User: Which surface of the protein-L-isoaspartate O-methyltransferase from Alphaproteobacteria does this nanobody cover?

Target: MALDKAQSAPIPPNNHRAAPISDQDEERLKKLKMIMGLRKHGISTPQILKTMELIPREKFLAPSFAARAYEDRALPIECGQTVSQPYIVAYMSEQLELNDRLKVLEIGTGSGYQASILSKLSRRVYTMERYHTLHRMAEARFQALYLHNITAMTGDGLLGWPHQAPFDRIIVTAAAERIPRILIEQLKNDGIMILPLGPIGGDQRLLKVKKTSSGIKCKELCPVRFAHLVPGIAKQK

Starting nanobody: DVQLQASGGGSVQAGGSLRLSCVASQNNIGDYLLGWYRQVPGSQRERVALIILEFPDYAGSVEGRFTISRDNAKNSIYLQMNNLKPEDSAVYYCRALGSRVYWGQGTQVTVSS

Co-folded model of the target and the binder:
């Protein structure tokens, strides 16, 4: 909350404007700017905005990127992957229509940031990552942040998590090149899946898929750009 | 290169019908998200209908009047448009979205009162 700033005109006798702004105050200002930007761009769900403020995005990045954590951009992480820009994280979470009774599957744990947001908005998160290095780093972050309702695994995201299926919600944080029938089969009736669909490096669309008792409904939400969903488990550590 | 060739547009009186066709020149597009979009000058393209895993999905403004279908043997998708209204007038584009994106060149539909 930025209630006042330095005044530059004649300095009153007991002016306090010379006090330095702490690193923690600067970080809070950056976080506030992120939240205001999310609201300006249409993110209106209060619980999502509160969660985005609560979860420390800088802890999901290499220290060299911490100062940029709250800029609305994707940032690099290990294994040549990225963490999605804050707007996309908030928007996908909003489109999932979450509540604290829901079981959620995430395909593409990455840094663990999206899973951490989901954990505050749902009953339980199952998250799958093809890179063992990313999986282990994300688990350490979940533990450090006391996020006890996340179960992570290294695995092939195209196969989903059949032993824990069906899920109320599925979120895919890598672009599929075809409609993922296996993941849709793991979705409960009235469940929602959010996924990017489209070519690697090209025009991808974020899709909202809802499973009904009589079939499947699909909304095309917005253009996006994600790394592609790769089959199998990565061989590098 | 692959082309989507859209056809079947034309002029029709309100209440009439048209059937649009969209033929892919090559490539198997069966695993793609297939659909029809429309655009009036000065507006963004809007979704009319999609097919996902053999299930159709329609914009509310056309549900009950339009039917999307596909024929994988002919690499084709179709849009049957019944009970047409003047507000349905637009250029209609087919699209296939998957490992690549293909757009048809559009076919004009004009519905007069």
């Amino acid at each position: 909350m930025a209630l006042d700033k330095a005044q530059s005109a004649p300095i009153p006798p007991n002016n306090h404007r010379a006090a330095p702004i702490s690193d923690q105050d600067e970080e809070r200002l950056k976080k506030l700017k992120m939240i205001m930007g999310l609201r300006k761009h249409g993110i209106s769900t209060p619980q999502i905005l509160k969660t985005m403020e609560l979860i420390p995005r800088e802890k999901f990045l290499a220290p060299s990127f911490a100062a940029r954590a709250y800029e609305d951009r994707a940032l690099p992480i290990e294994c040549g992957q990225t963490v999605s820009q804050p707007y996309i994280v908030a928007y996908m979470s909003e489109q999932l229509e979450l509540n604290d009774r829901l079981k959620v599957l995430e395909i593409g744990t990455g840094s663990g940031y999206q899973a951490s947001i989901l954990s505050k908005l749902s009953r339980r998160v199952y998250t799958m990552e093809r890179y063992h290095t990313l999986h282990r780093m994300a688990e350490a972050r979940f533990q450090a942040l006391y996020l006890h309702n996340i179960t992570a695994m290294t695995g092939d995201g195209l196969l989903g998590w059949p032993h824990q299926a069906p899920f109320d919600r599925i979120i895919v944080t890598a672009a599929a090149e075809r409609i993922p029938r296996i993941l849709i089969e793991q979705l409960k009736n009235d469940g929602i899946m959010i996924l990017p669909l489209g070519p690697i490096g090209g025009d991808q669309r974020l899709l909202k898929v809802k499973k009904t008792s009589s079939g499947i409904k699909c909304k095309e939400l917005c253009p996006v750009r994600f790394a592609h969903l790769v089959p199998g488990i990565a061989k590098q550590k | 290169d692959v082309q989507l060739q859209a056809s079947g547009g034309g002029s029709v009186q309100a209440g009439g019908s048209l059937r649009l066709s969209c033929v892919a020149s090559q490539n198997n597009i069966g695993d793609y998200l297939l659909g029809w979009y429309r655009q009036v000058p000065g507006s963004q393209r809007e979704r009319v209908a999609l097919i996902i895993l053999e299930f159709p999905d329609y914009a509310g403004s056309v549900e009950g009047r339009f039917t999307i279908s596909r024929d994988n043997a002919k690499n084709s998708i179709y849009l049957q448009m019944n009970n047409l209204k003047p507000e349905d007038s637009a250029v209609y584009y087919c699209r296939a979205l998957g490992s690549r994106v293909y757009w048809g060149q559009g076919t004009q539909v004009t519905v007069s009162s």

Expert: It covers strands and loops near the target's C-terminus, where hydrophobic Ile179, Leu197, Leu207, Val209 and Ile216 lie among charged Arg178, Arg181, Lys217 and Glu220. Numbering is sequential along each chain, without an antibody scheme. All structures and binding changes here are computed predictions rather than observations.

User: Each step modifies the best design so far. What comes of the binder substitutions Leu33Met, Leu53Ile and Gly98Thr?

Expert: The predicted effect is strongly negative. Originally, Leu33 in CDR1 rests on target Leu197 and Leu207, Leu53 in CDR2 meets target Ile179 and Arg181, and Gly98 in CDR3 grazes a target loop. The variant has no reliable placement, and no single substitution can be blamed.

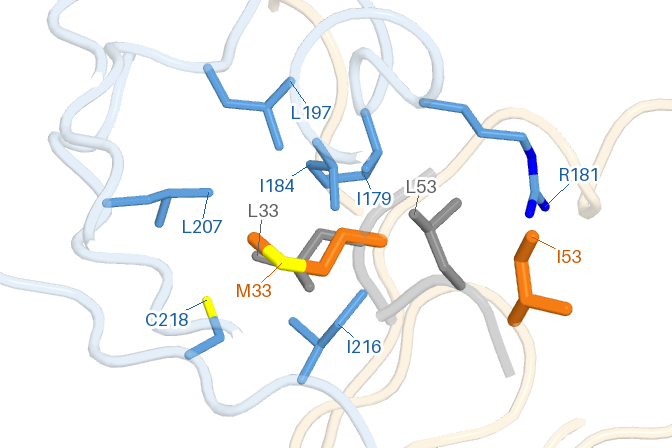
Leu53Ile and Leu33Met near target Ile179, Arg181, Leu197 and Leu207, with old side chains gray, new ones orange and target residues blue. Throughout, dashed lines are the polar contacts of just the one model drawn; the description keeps to bonds found in a majority of the models.

User: How about Ile52Tyr, Pro56Leu and Val101Ala?

Expert: Binding is far less likely, by the model. Binder Ile52 nestles among target Ile179, Val209, Ile216 and Cys218, while Pro56 brushes target Ile216 and Val101 touches target Pro199. Tyrosine may crowd that hydrophobic cluster, but the variant's position is too uncertain to tell.

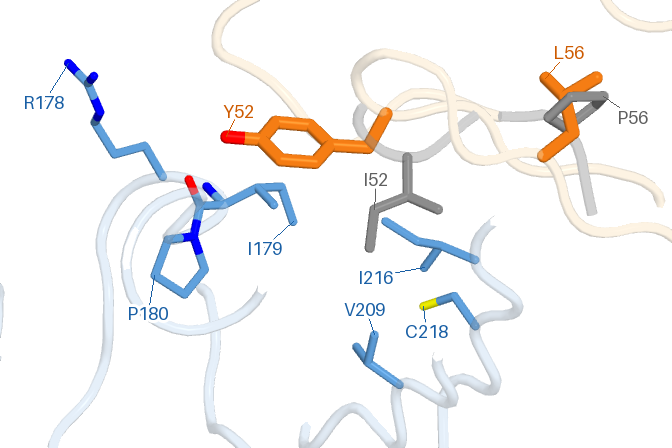
Ile52Tyr and Pro56Leu near target Ile179, Val209, Ile216 and Cys218.

User: And Gly98Lys alone?

Expert: It has a large negative predicted effect. The glycine skims target Glu177, Gly198 and Pro199, and with lysine no convincing complex forms. Perhaps there is little room, or CDR3 needs a backbone shape that glycine adopts most easily.

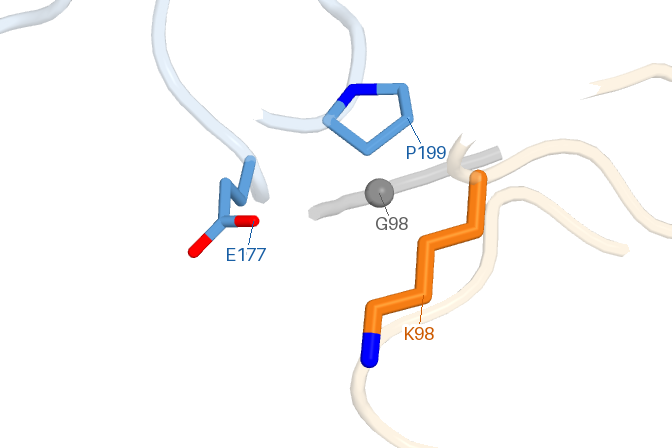
Gly98Lys beside target Glu177 and Pro199.

User: What does Leu97Gly do?

Expert: By the model, this variant is much less likely to bind. The CDR3 leucine lies against target Leu197 and Arg205, and without it the docking becomes uncertain. Glycine presumably both removes nonpolar contact and loosens the loop.

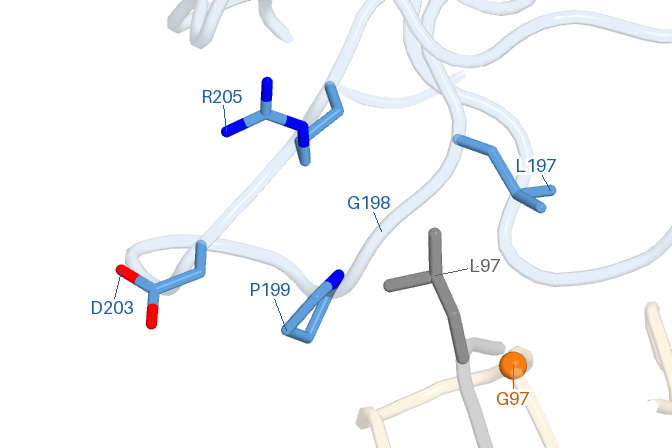
Leu97Gly near target Leu197 and Arg205.

User: What about Leu50Ile, Leu53Tyr and Gly98Leu?

Expert: Their predicted effect is sharply negative. Binder Leu50 normally touches target Cys218, but this variant has no dependable placement to compare. Losing Gly98 is a plausible cause, given the lysine result, though the other substitutions may contribute.

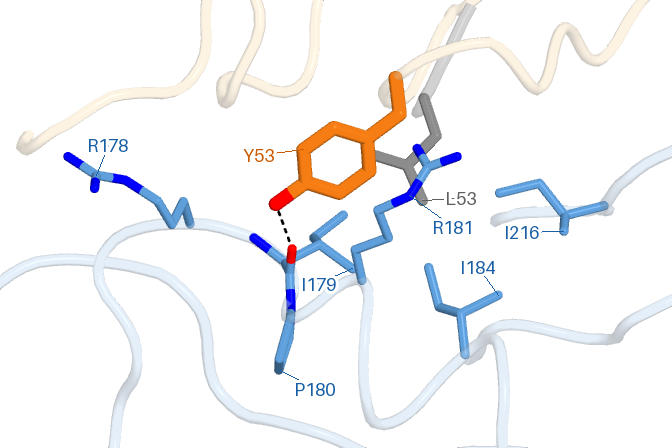
Leu53Tyr near target Ile179, Arg181 and Ile184.

User: How does Leu50Tyr fare?

Expert: The predicted effect is positive, making this the best design so far. This CDR2 tyrosine keeps the contact with target Cys218 and adds a hydrogen bond to target Glu220, which leucine's side chain cannot make. Binder Asp57 also gains a hydrogen bond to the Cys218 backbone, while Leu33 loses touch with target Leu197.

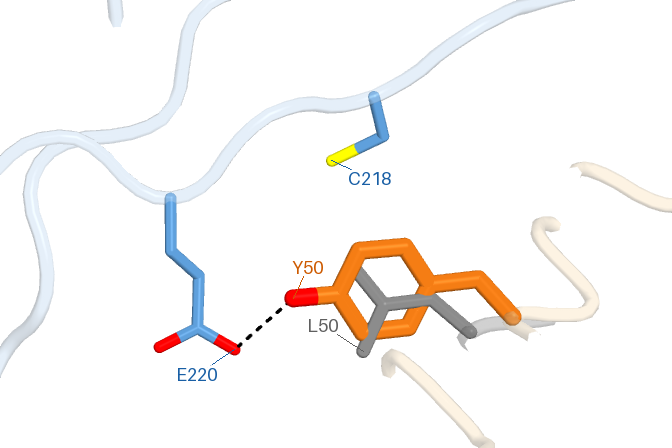
Leu50Tyr beside target Cys218 and Glu220.

User: With Tyr50 in place, what of Tyr32Trp and Gly98Asp?

Expert: The pair is far less likely to bind, by the model, and has no trustworthy docking. Tyr32 in CDR1 had leaned on target Arg178. The larger tryptophan could disturb that fit, but Gly98 is again replaced too.

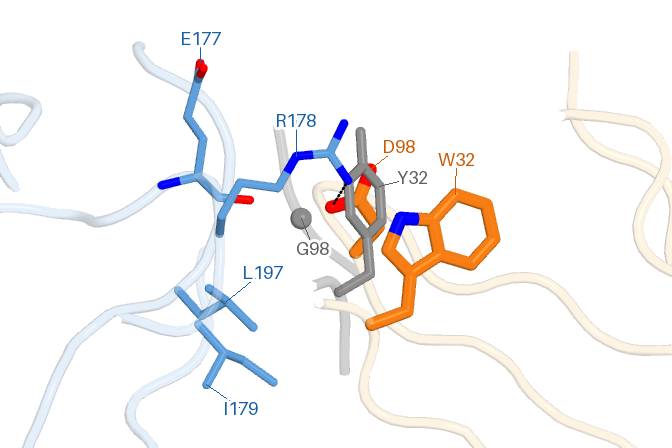
Gly98Asp and Tyr32Trp near target Glu177, Arg178 and Leu197.

User: What happens with Asn28Tyr, Phe55Leu and Arg100Gly?

Expert: Binding becomes more likely, by the model, and all three carry forward. Binder residue 28 goes from grazing target Arg178 to a hydrogen bond with it involving backbone. Leu55 covers target Gly215 and Ile216 as phenylalanine did, and residue 100 still only brushes target Pro199.

Elsewhere, binder Asp31 gains a salt bridge with Arg178, Pro56 a backbone hydrogen bond with Ile216, and Asp57 a contact with Ile216. Binder Ser99 loses its backbone bond to target Glu177, and Val101 leaves Pro199. This step cannot apportion the credit.

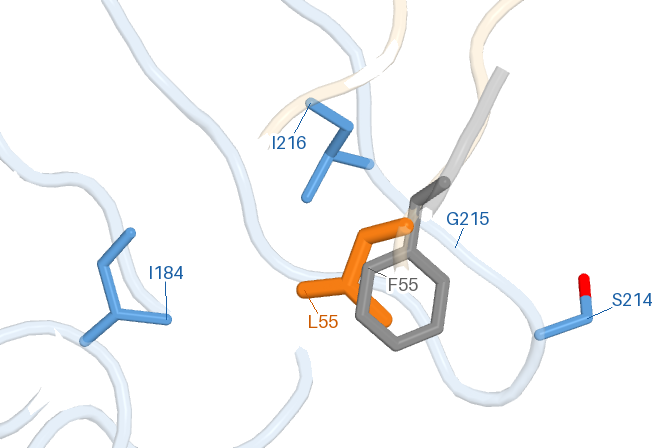
Phe55Leu beside target Gly215 and Ile216.

User: And Tyr32His, Asp57Glu and Arg95Leu?

Expert: The predicted effect is heavily negative. Binder Asp57 had a salt bridge with target Lys217, and Arg95 in CDR3 had one with target Glu220. The nanobody now sits differently, with His32 on target Met36, Glu57 paired with target Arg28, and Leu95 on target Leu29. Disturbing both charge pairs may undermine the original placement.

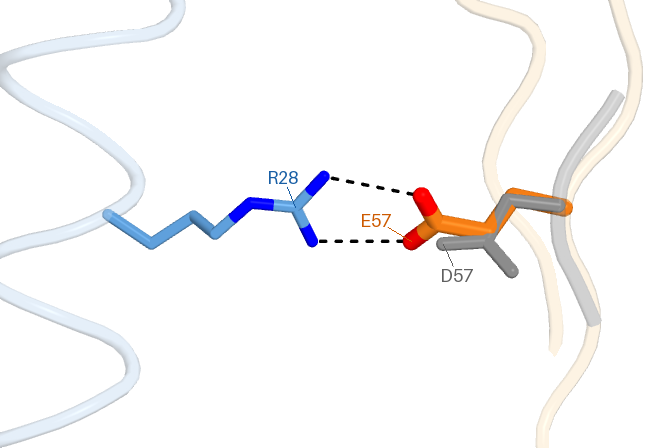
Asp57Glu beside target Arg28, with the binders superposed.

User: What about Tyr50Leu with Leu53Tyr?

Expert: Together they have a positive predicted effect and give the best design so far. Tyr53 retains contact with target Ile179 and Arg181, gives up Ile184, and hydrogen-bonds to the Ile179 backbone. Leu50 keeps target Cys218 but loses Glu220. Framework Arg47 gains a hydrogen bond to the Cys218 backbone, while binder Ile52 slips off that residue. So Tyr53, earlier part of an unfavorable trio, can be accommodated, and Tyr50's hydrogen bond is dispensable here.

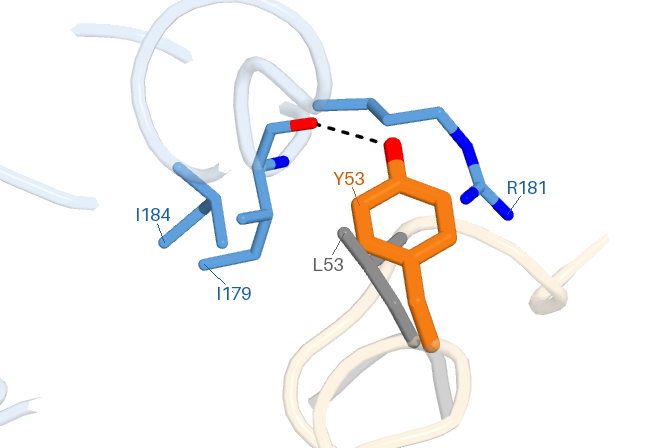
Leu53Tyr near target Ile179, Arg181 and Ile184.

User: How do Asp57Gln and Gly100Leu compare?

Expert: The model makes this variant much less likely to bind. Gln57 preserves the hydrogen bond to target Cys218 but, being neutral, loses the Lys217 salt bridge. Leu100 only skims target Pro199, and binder Leu33 loses contact with Cys218. The missing charge may matter, but it is not tested alone.

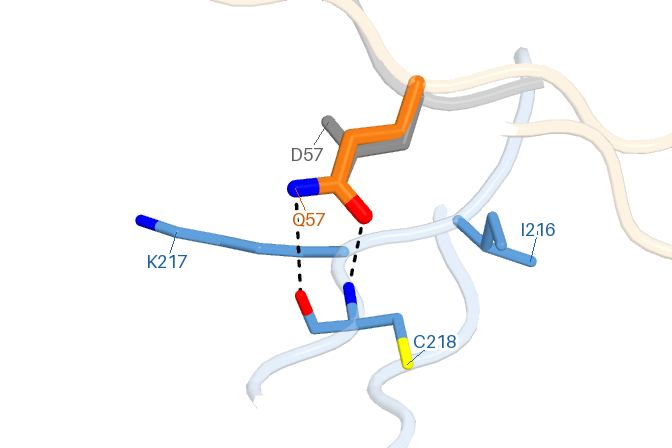
Asp57Gln beside target Ile216, Lys217 and Cys218.

User: What does Leu55Phe do?

Expert: Its predicted effect is negative. Both side chains rest on target Gly215 and Ile216, so the contacts do not explain the difference. The smaller leucine may simply fit this turn better.

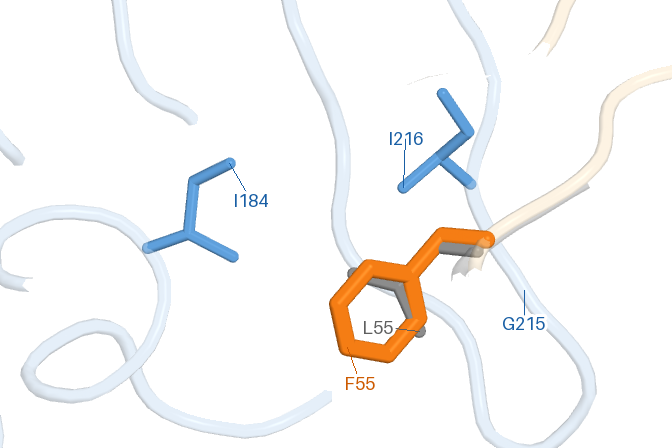
Leu55Phe near target Ile184, Gly215 and Ile216.

User: And Leu33Phe with Tyr53Phe?

Expert: Binding is less likely, by the model. Phe33 keeps target Leu207 and Cys218 and reaches Glu220, while binder Leu50 loses Cys218 and Asn27 gains a hydrogen bond to target Arg178. Phe53 keeps its packing but lacks the hydroxyl to bond with the target's Ile179 backbone. That loss or crowding at position 33 could be responsible.

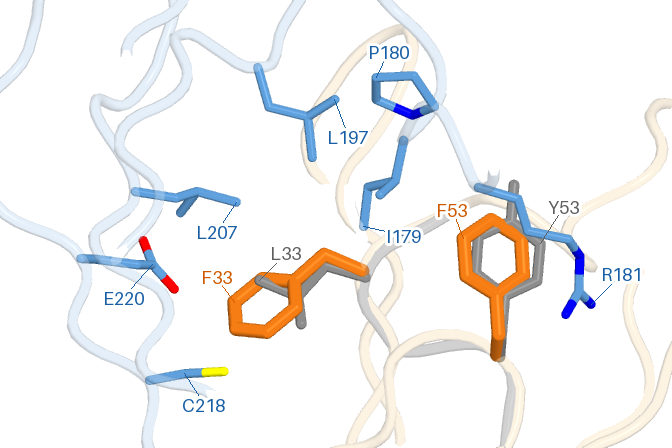
Leu33Phe and Tyr53Phe near target Ile179, Arg181, Leu207 and Cys218.

User: What about Gly100Ile?

Expert: A strongly negative effect is predicted. Glycine brushes target Pro199, whereas isoleucine makes no consistent contact, which explains little. The starting design accommodated arginine here, so the trouble may be how a branched hydrophobic residue shapes CDR3, rather than size alone.

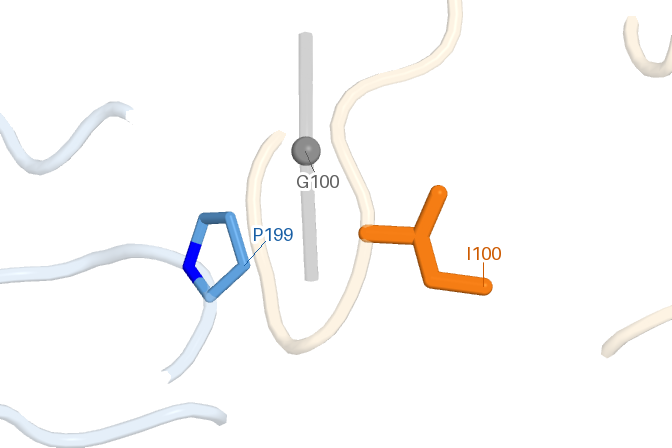
Gly100Ile near target Pro199.

User: And Glu54Phe, Gly98Asn and Ser99His?

Expert: This combination is far less likely to bind, by the model. Binder Glu54 loses its salt bridge with target Arg181, Gly98 its backbone bond with target Gly198, and Ser99 its contact with target Glu177. The nanobody relocates, with Phe54 on target Leu49 and Lys50, Asn98 grazing target Ile21 and Leu29, and His99 lacking a stable partner. Any of those losses could contribute.

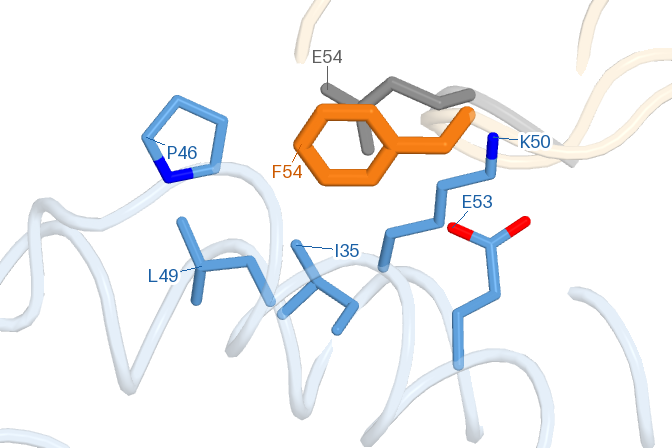
Glu54Phe near target Leu49, Lys50 and Glu53, with the binders superposed.

User: Which design is best overall?

Expert: The one carrying Asn28Tyr, Leu53Tyr, Phe55Leu and Arg100Gly, with Leu50 restored. By the model, it is far more likely to bind than the start, and its interface is confidently predicted.

Final nanobody: DVQLQASGGGSVQAGGSLRLSCVASQNYIGDYLLGWYRQVPGSQRERVALIIYELPDYAGSVEGRFTISRDNAKNSIYLQMNNLKPEDSAVYYCRALGSGVYWGQGTQVTVSS

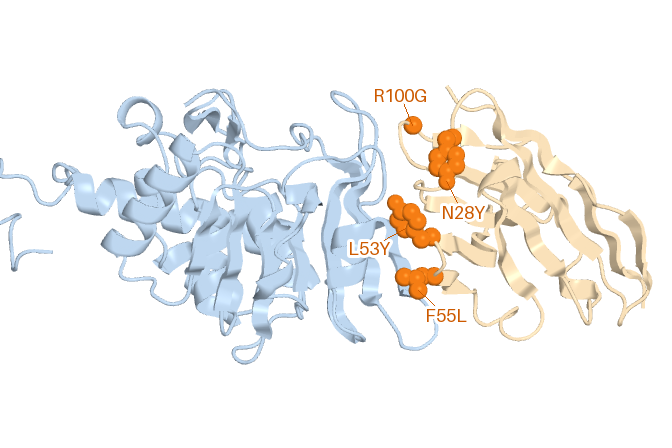
The final complex, with the target pale blue, the binder pale orange and side chains that differ from the start as orange spheres.

User: What does this target want from a binder?

Expert: The predictions favor aliphatic side chains over the target's strands: binder Leu97 on Leu197, Leu55 on Gly215 and Ile216, and, less directly tested, Ile52 among Ile179, Val209 and Ile216, and Leu33 on Leu207. Position 50 accepts leucine or tyrosine, while Tyr53 offers both packing and a hydrogen bond to the target's Ile179 backbone.

Around this core, the favored design pairs binder Asp31, Glu54, Asp57 and Arg95 with target Arg178, Arg181, Lys217 and Glu220, respectively, though none of these salt bridges is tested alone. The predictions favor keeping those charges and the glycines at binder positions 98 and 100, and avoiding a side chain at 98, glycine at 97, branched hydrophobic residues at 100 and phenylalanine at 55.